# A nanobody against a thioredoxin domain of protein disulfide-isomerase

The starting design is a nanobody modelled against a thioredoxin domain of protein disulfide-isomerase from Aspergillus oryzae, which it meets with its three CDR loops and part of its framework. However reasonable they look, all structures and binding effects here are computed, not measured.

Target sequence: VLDDKVEPSIKSEAIPETQEGPVTVVVAHSYKDLVLDNEKDVLLEFYAPWCGHCKALAPKYEELASLYKDIPEVTIAKIDATANDVPDSITGFPTIKLFAAGAKDSPVEYEGSRTVEDLANFVKENGK

Starting design: QVQLVETGGGLVQPGGSLRLSCTASGFTFDDDDSIWVRQAPGKGLEWLSGIYSIPPGIYYADSVKGRFTISRDNAKNTLYLQMNSLQPDDTAVYFCARAEEDPGGKYKDYWGQGTQVTVSS

Folding the sequences together gives this model.
Amino acid sequence: VLDDKVEPSIKSEAIPETQEGPVTVVVAHSYKDLVLDNEKDVLLEFYAPWCGHCKALAPKYEELASLYKDIPEVTIAKIDATANDVPDSITGFPTIKLFAAGAKDSPVEYEGSRTVEDLANFVKENGK
Amino acid sequence: QVQLVETGGGLVQPGGSLRLSCTASGFTFDDDDSIWVRQAPGKGLEWLSGIYSIPPGIYYADSVKGRFTISRDNAKNTLYLQMNSLQPDDTAVYFCARAEEDPGGKYKDYWGQGTQVTVSS
Repeated sequence: VLDDKVEPSIKSEAIPETQEGPVTVVVAHSYKDLVLDNEKDVLLEFYAPWCGHCKALAPKYEELASLYKDIPEVTIAKIDATANDVPDSITGFPTIKLFAAGAKDSPVEYEGSRTVEDLANFVKENGK
Repeated sequence: QVQLVETGGGLVQPGGSLRLSCTASGFTFDDDDSIWVRQAPGKGLEWLSGIYSIPPGIYYADSVKGRFTISRDNAKNTLYLQMNSLQPDDTAVYFCARAEEDPGGKYKDYWGQGTQVTVSS
């Protein structure tokens, strides 16, 4: 489906009771609060559980999130786009977008190497 | 044309075993990611296992590790899933999938029609 409409009930995973790891888990029901309606730079990975490149990224993404553990202005987050309705069309996996503070309606897609260093530089260069 | 056909599903009692097969036409399994996914009634898709080129290797979901074994016979162009110690919560439609990566690192997925596995006394 190319037309991503919100119906009276939306597909979402349950909101986690706690965030157990350094990467913030976003679900459809928490998307507005955790990604859009805040003053933080949010780097959001859209992934599929079966995606090999997503699996290869996961330990690097965890390491990246750990670097930002004490920097509350930046959130490193992920959402399973196969289990959660999202506002935008996702054409492939992984898709990584930065929702910068003050520019949430104009997210910047990351298209660089999937290394911790390059992702961290991307956040520094394109965040607030 | 790329096609994937799953076979080998059926009714089995708890503790039983089944071997699923996924035969491909229009491509060969040997170059790309080969994946098993299931969908239980009223649930979303659950990834089970895959043979991956990146990261290279064979991987399993924790829910099936030790019970399920993925393998591939390139001469027969067939992907297998050996399922042992089946329990009622393994009841689902099982799909095989093939994914190829385009140069931008995005996946292009091909899916079979699925085969039903029912675990019930």

Numbering runs sequentially along each chain and follows no antibody scheme. The binder's Ile35, Val37, Leu45, Trp47 and Trp111 gather around target Trp50, whose backbone forms a hydrogen bond with binder Tyr52. The binder's Ile54, Glu101 and Tyr107 meet target His53, and binder Lys106 forms a salt bridge with target Glu109.

Each candidate is made from and compared with the working design, meaning the best so far. Its substitutions carry forward only if it ranks better.

## The CDR1 and CDR3 loops

Problem: What does G104W + D109I do in CDR3?

Solution: It ranks worse. Binder Gly104 has no lasting target contact to begin with, and Asp109 only grazes target Trp50. With both made hydrophobic, the binder cannot be placed reliably, so contacts explain nothing and neither substitution can be singled out.

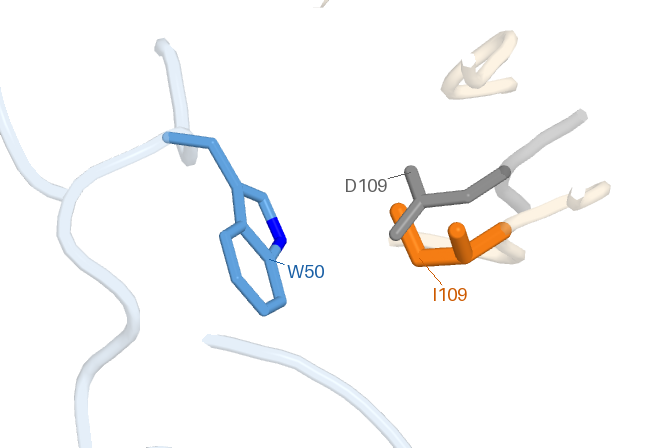
D109I is shown near target Trp50, with the old side chain gray, the new one orange and the target blue. Each close-up shows one of several predicted models, with close polar atoms joined by dashes; some don't hold up in repeat predictions, and the text doesn't count them.

Problem: How does D33S fare in CDR1?

Solution: It ranks about the same. Binder Asp33 brushes target Gly52, while serine makes no persistent contact. The negative charge seems to contribute little in this setting.

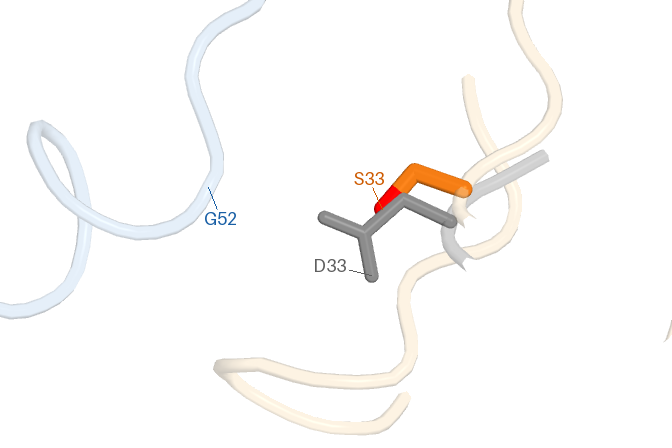
D33S is shown beside target Gly52.

Problem: What follows from G104Y + K106H?

Solution: The pair is predicted to be harmless, though no help. Binder Gly104 has no contact to lose, but Lys106 rests on target Gly92, hydrogen-bonds to Thr95 and pairs with Glu109. Histidine is shorter and mostly uncharged, but the candidate's placement is too uncertain to tell what becomes of those interactions.

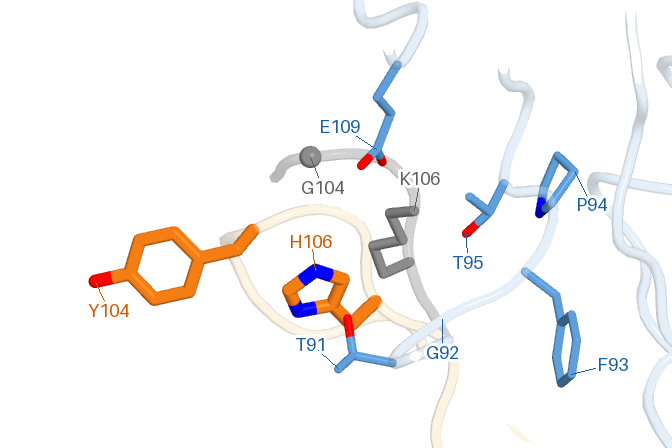
G104Y + K106H is shown with target Thr91 through Thr95 and Glu109.

## Around target Gly52 and His53

Problem: Does I54L in CDR2 make a difference?

Solution: It comes out level in the prediction. Binder Ile54 lies against target His53, whereas leucine only skims Gly52, His53 and Ala56. Binder Pro55 leaves target Gly52, while the backbone of binder Gly105 gains a hydrogen bond to target Arg114, so the changes may cancel.

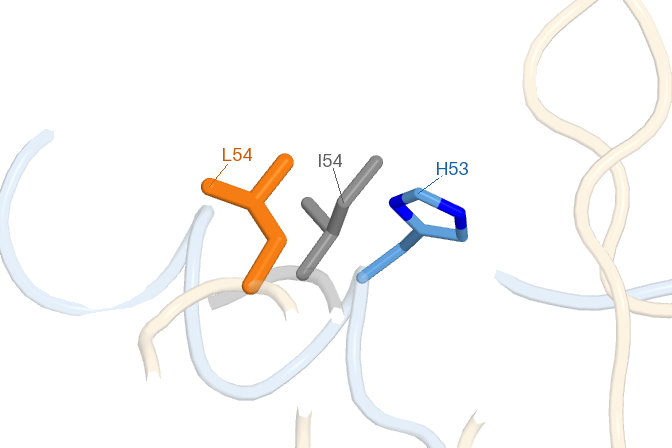
I54L is shown next to target His53.

Problem: What is the effect of Y52F?

Solution: It is predicted to destabilize the complex. Binder Tyr52 hydrogen-bonds to the backbone of target Trp50 and lies against Gly52 and Lys55. Phenylalanine lacks only the hydroxyl, which suggests that the bond matters, although there is no dependable pose to confirm it.

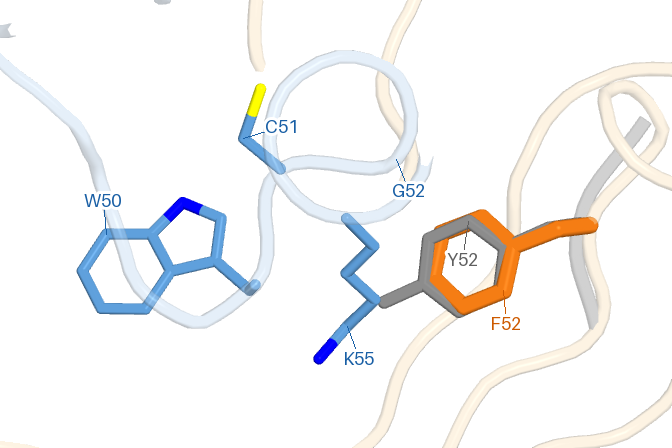
Y52F is laid onto the earlier design's pose, with target Trp50, Cys51, Gly52 and Lys55.

Problem: How does E101T in CDR3 compare?

Solution: The ranking is essentially unchanged. Like binder Glu101, threonine both touches and hydrogen-bonds to target His53. A small neutral polar group apparently serves as well as the acid.

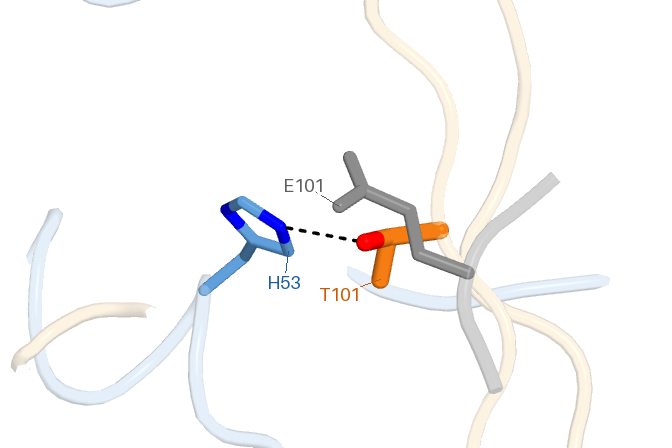
E101T is shown with target His53.

## CDR2 and CDR3 beside target Trp50 and His53

Problem: What happens with D109Y?

Solution: The modelled interface improves, and D109Y enters the working design. Where binder Asp109 scarcely reaches target Trp50, tyrosine settles against both Trp50 and Cys51. An aromatic ring probably suits this nonpolar patch better than a carboxylate, which prefers water. Binder Gly105 also gains a backbone hydrogen bond to target Arg114, and binder Lys106 meets target Phe93.

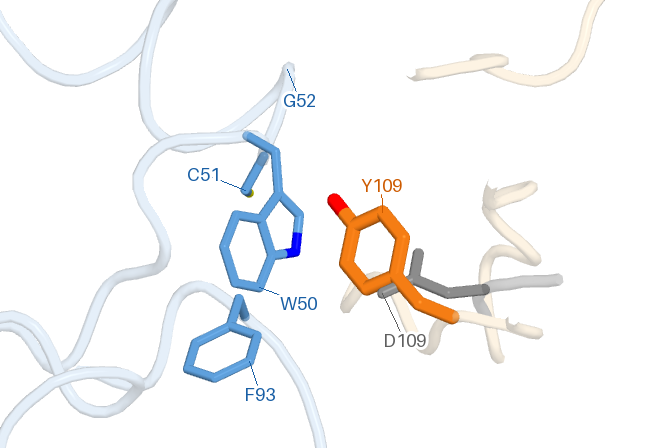
D109Y is shown among target Trp50, Cys51, Gly52 and Phe93.

Problem: Where does I54V + D102I rank?

Solution: It ranks far better, and both substitutions are kept. Binder Val54 retains isoleucine's contact with target His53, while Ile102 rests on target Thr91, where Asp102 has no regular partner. New hydrogen bonds link the binder's Gly104 backbone to target Arg114 and binder Tyr107 to target His53. Nonpolar packing at Thr91 is a plausible contributor, but this candidate cannot divide the credit between its substitutions.

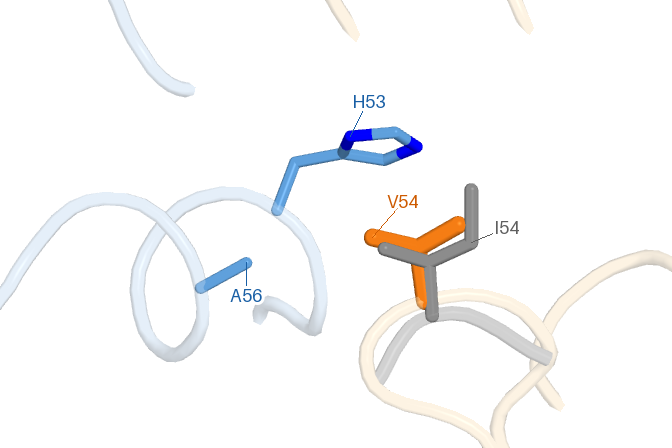
I54V is shown with target His53 and Ala56.

Problem: What comes of Y52I + Y107P?

Solution: The candidate comes out far behind in the prediction. Binder Ile52 touches target Trp50 but loses tyrosine's hydrogen bond and its contacts with Gly52 and Lys55. Binder Pro107 stays against target His53 without bonding to it, and the backbone bond to target Phe93 disappears, perhaps because proline has no amide hydrogen. The whole binder shifts, taking its Val37 and Leu45 off target Trp50. Either substitution could be responsible.

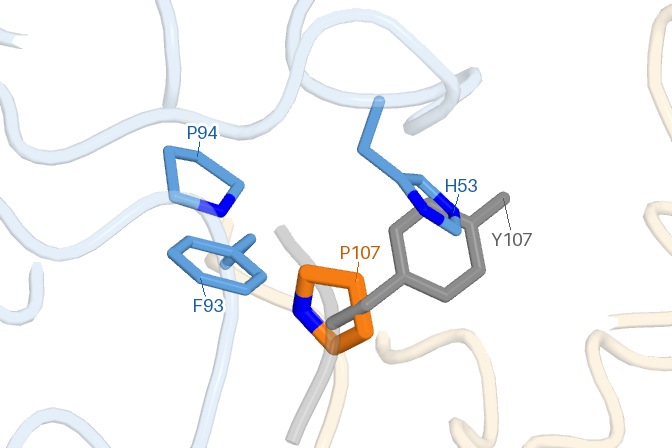
Y107P is shown with target His53, Phe93 and Pro94, the old binder laid onto the new pose.

## The target's Thr91 loop and Trp50 patch

Problem: How does the working design respond to K106R?

Solution: The substitution is predicted to stabilize the complex and is carried forward. Binder Arg106 keeps lysine's salt bridge to target Glu109 and its packing along Gly92, Phe93 and Pro94, exchanging contact with Thr95 for a hydrogen bond to Thr91. Arginine's broader charged group offers more hydrogen-bond donors, which may suit this loop. Binder Asp33 also gains a bond to the backbone of target Gly52.

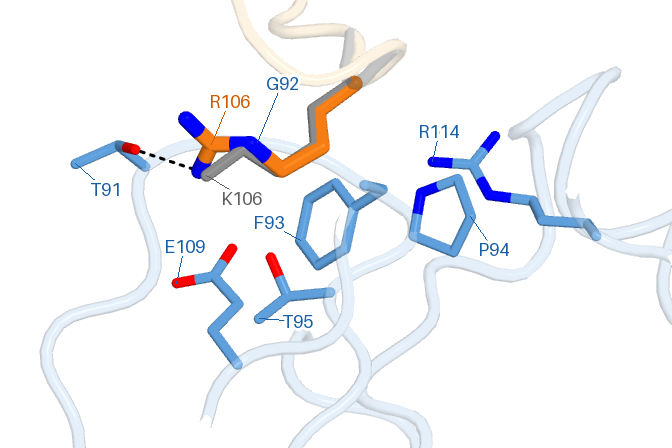
K106R is shown with target Thr91 through Thr95, Glu109 and Arg114.

Problem: What does Y109A do?

Solution: The modelled interface deteriorates sharply. Binder Tyr109 now spans target Trp50, Cys51 and Phe93, whereas alanine reaches only Trp50. The binder's Val37 and Leu45 also lose Trp50, suggesting that the ring both fills space and helps seat the neighbouring framework.

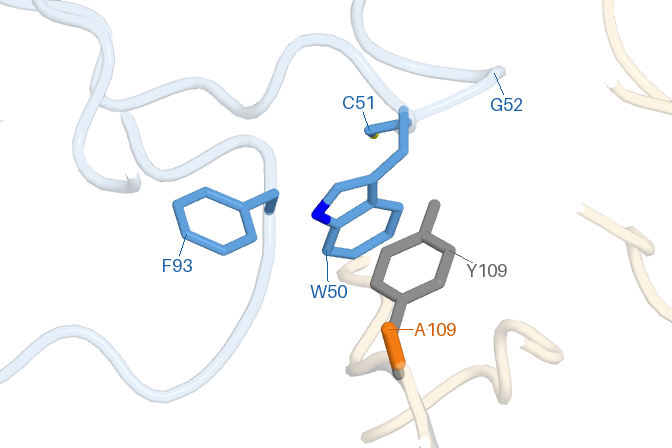
Y109A is shown among target Trp50, Cys51, Gly52 and Phe93.

Problem: How does I35N + I102R fare?

Solution: It ranks far worse. Binder Asn35 keeps isoleucine's contact with target Trp50 and adds a hydrogen bond to its backbone, but binder Arg102 gives up the packing on target Thr91. Binder Arg106 loses its bond to Thr91 and sits near the like charge of target Arg114. Both substitutions put polar groups in place of nonpolar contacts, and their separate costs are unknown.

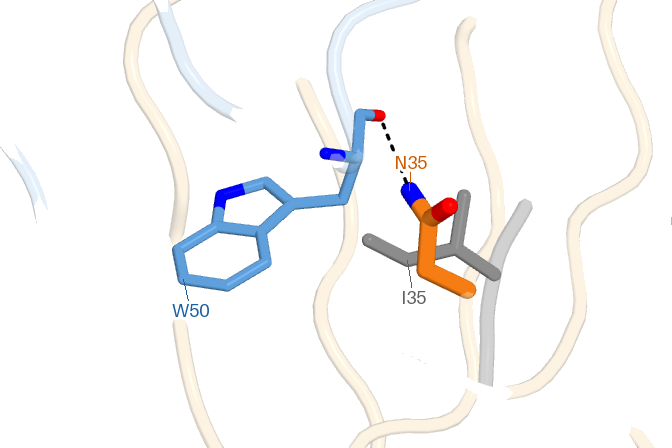
I35N is shown against target Trp50.

Problem: What is predicted for Y107F?

Solution: It is predicted to be harmless, with no gain, so tyrosine stays. Binder Phe107 preserves the packing on target His53 and the backbone bond with Phe93. The hydrogen bond to His53 goes, as does the contact between binder Ile102 and target Thr91. The hydroxyl at this position appears dispensable.

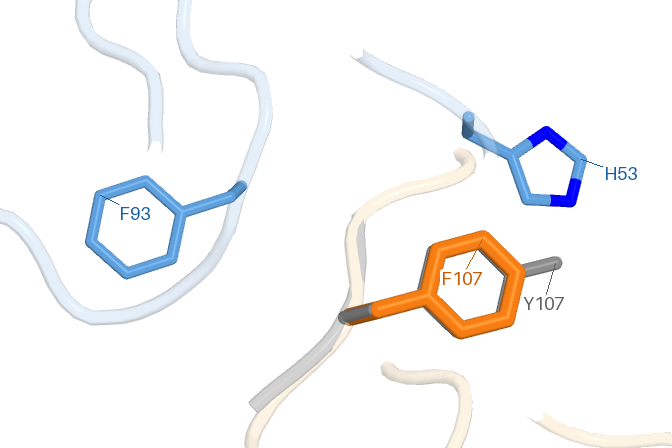
Y107F is shown with target His53 and Phe93.

Problem: What happens with I102N alone?

Solution: It is predicted to be very harmful. Binder Asn102 replaces packing on target Thr91 with a hydrogen bond to its backbone. Binder Arg106 loses its bond to Thr91 and its contact with Phe93, though it gains a salt bridge to target Glu111. Since Y107F loses the Ile102 contact without penalty, the cost may lie in accommodating a polar amide and disturbing nearby CDR3 contacts.

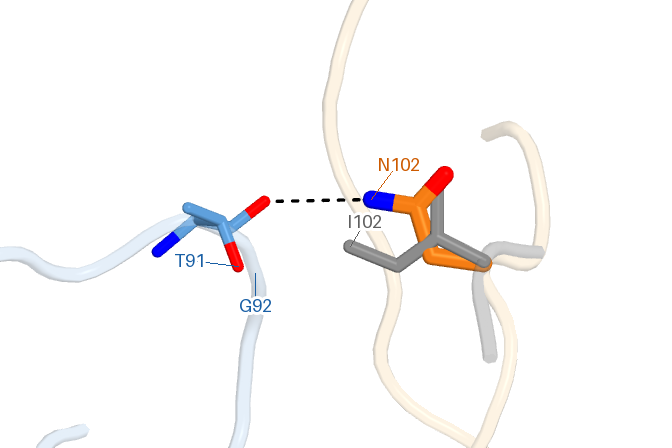
I102N is shown beside target Thr91 and Gly92.

## Along target Pro49 to Ala56

Problem: How does Y52F + Y107W compare?

Solution: It comes out behind in the prediction. Binder Phe52 stays on target Gly52 and Lys55 but loses both the hydrogen bond and the packing at Trp50. Binder Trp107 keeps tyrosine's interactions and adds target Pro94, while binder Val54 leaves target His53. The outcome agrees with Y52F alone, although tryptophan's own effect is not isolated.

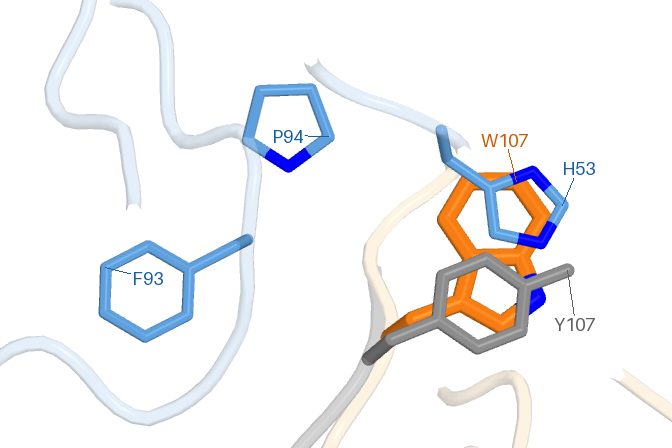
Y107W is shown with target His53, Phe93 and Pro94.

Problem: What is the effect of V54T?

Solution: It is predicted to destabilize the complex greatly. Binder Thr54 still touches target His53, as valine does, but the binder's Trp47, Pro55 and Ile102 lose target Pro49, Lys55 and Thr91, respectively. Because threonine is close to valine in shape, exchanging a methyl group for a polar hydroxyl is the likely cause.

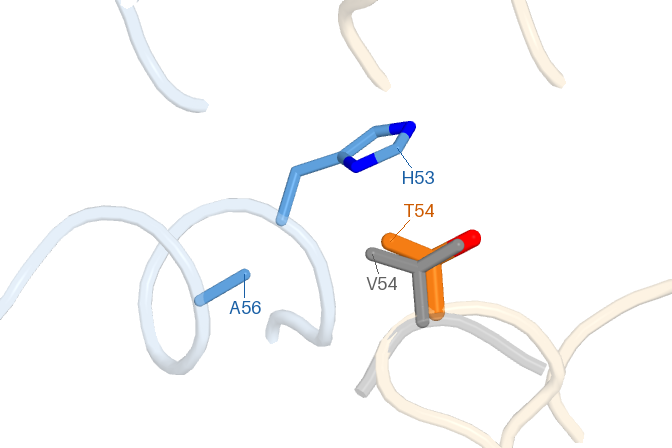
V54T is shown near target His53 and Ala56.

Problem: Where does Y52W rank?

Solution: It ranks worse. Binder Trp52 retains the hydrogen bond to the backbone of target Trp50 and the contacts with Gly52 and Lys55, but no longer packs against Trp50. The binder's Trp47 and Pro55 both lose target Lys55. The larger ring may crowd its neighbours, so keeping the bond seems insufficient.

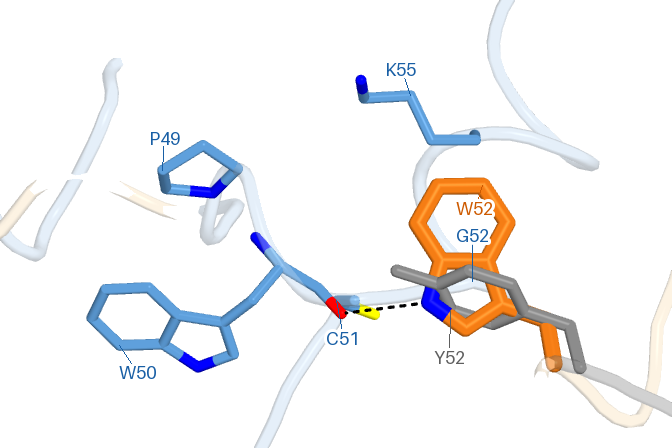
Y52W is shown with target Pro49, Trp50, Cys51, Gly52 and Lys55.

Problem: What follows from Y52S?

Solution: The modelled interface deteriorates severely. Binder Ser52 maintains none of tyrosine's contacts with target Trp50, Gly52 and Lys55, and binder Pro55 also loses the latter two. Serine has a hydroxyl but is presumably too short to deliver it, and hydrogen bonds gained elsewhere do not make up the difference.

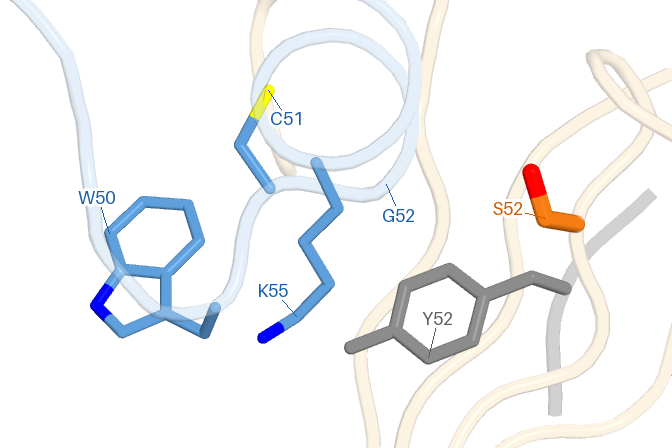
Y52S is shown with target Trp50, Cys51, Gly52 and Lys55.

## The whole interface

The best design of the series carries I54V + D102I + K106R + D109Y. It ranks far better than the start, and its interface is predicted with confidence.

Final design: QVQLVETGGGLVQPGGSLRLSCTASGFTFDDDDSIWVRQAPGKGLEWLSGIYSVPPGIYYADSVKGRFTISRDNAKNTLYLQMNSLQPDDTAVYFCARAEEIPGGRYKYYWGQGTQVTVSS

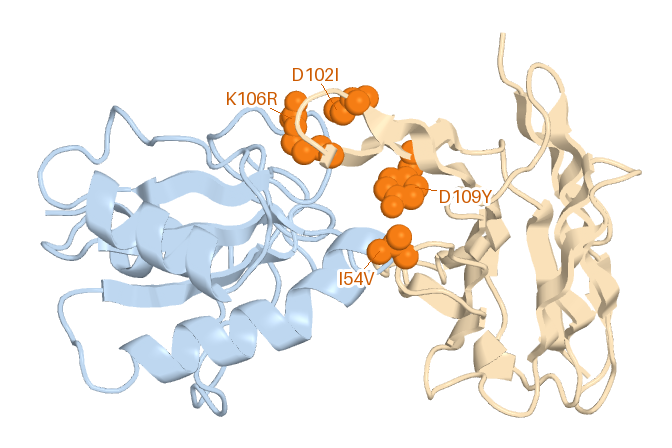
The whole final complex is shown with the target pale blue, the binder pale orange and the side chains that differ from the start as orange spheres.

The predictions favor a nonpolar enclosure for target Trp50, built from the binder's Ile35, Val37, Leu45, Trp47 and Trp111, with a tyrosine at 109 that extends to target Cys51 and Phe93. At binder position 52 they prefer tyrosine to every alternative tried, apparently for its combination of ring size and a hydrogen bond to the target backbone.

Beside target His53, they favor an aliphatic side chain at binder position 54 and an aromatic ring at 107, where the hydroxyl is optional. Binder position 101 accepts either glutamate or threonine. Along the target's Thr91 loop, they favor isoleucine at binder position 102 and arginine at 106, which bonds to Thr91 while pairing with target Glu109.

The predictions argue against polar replacements at binder positions 54 and 102, small side chains at 52 and 109, and a larger ring at 52. Asparagine at 35 and proline at 107 are suspect, though each appears only alongside another substitution. In these models, an added hydrogen bond does not reliably repay the loss of well-fitted nonpolar packing.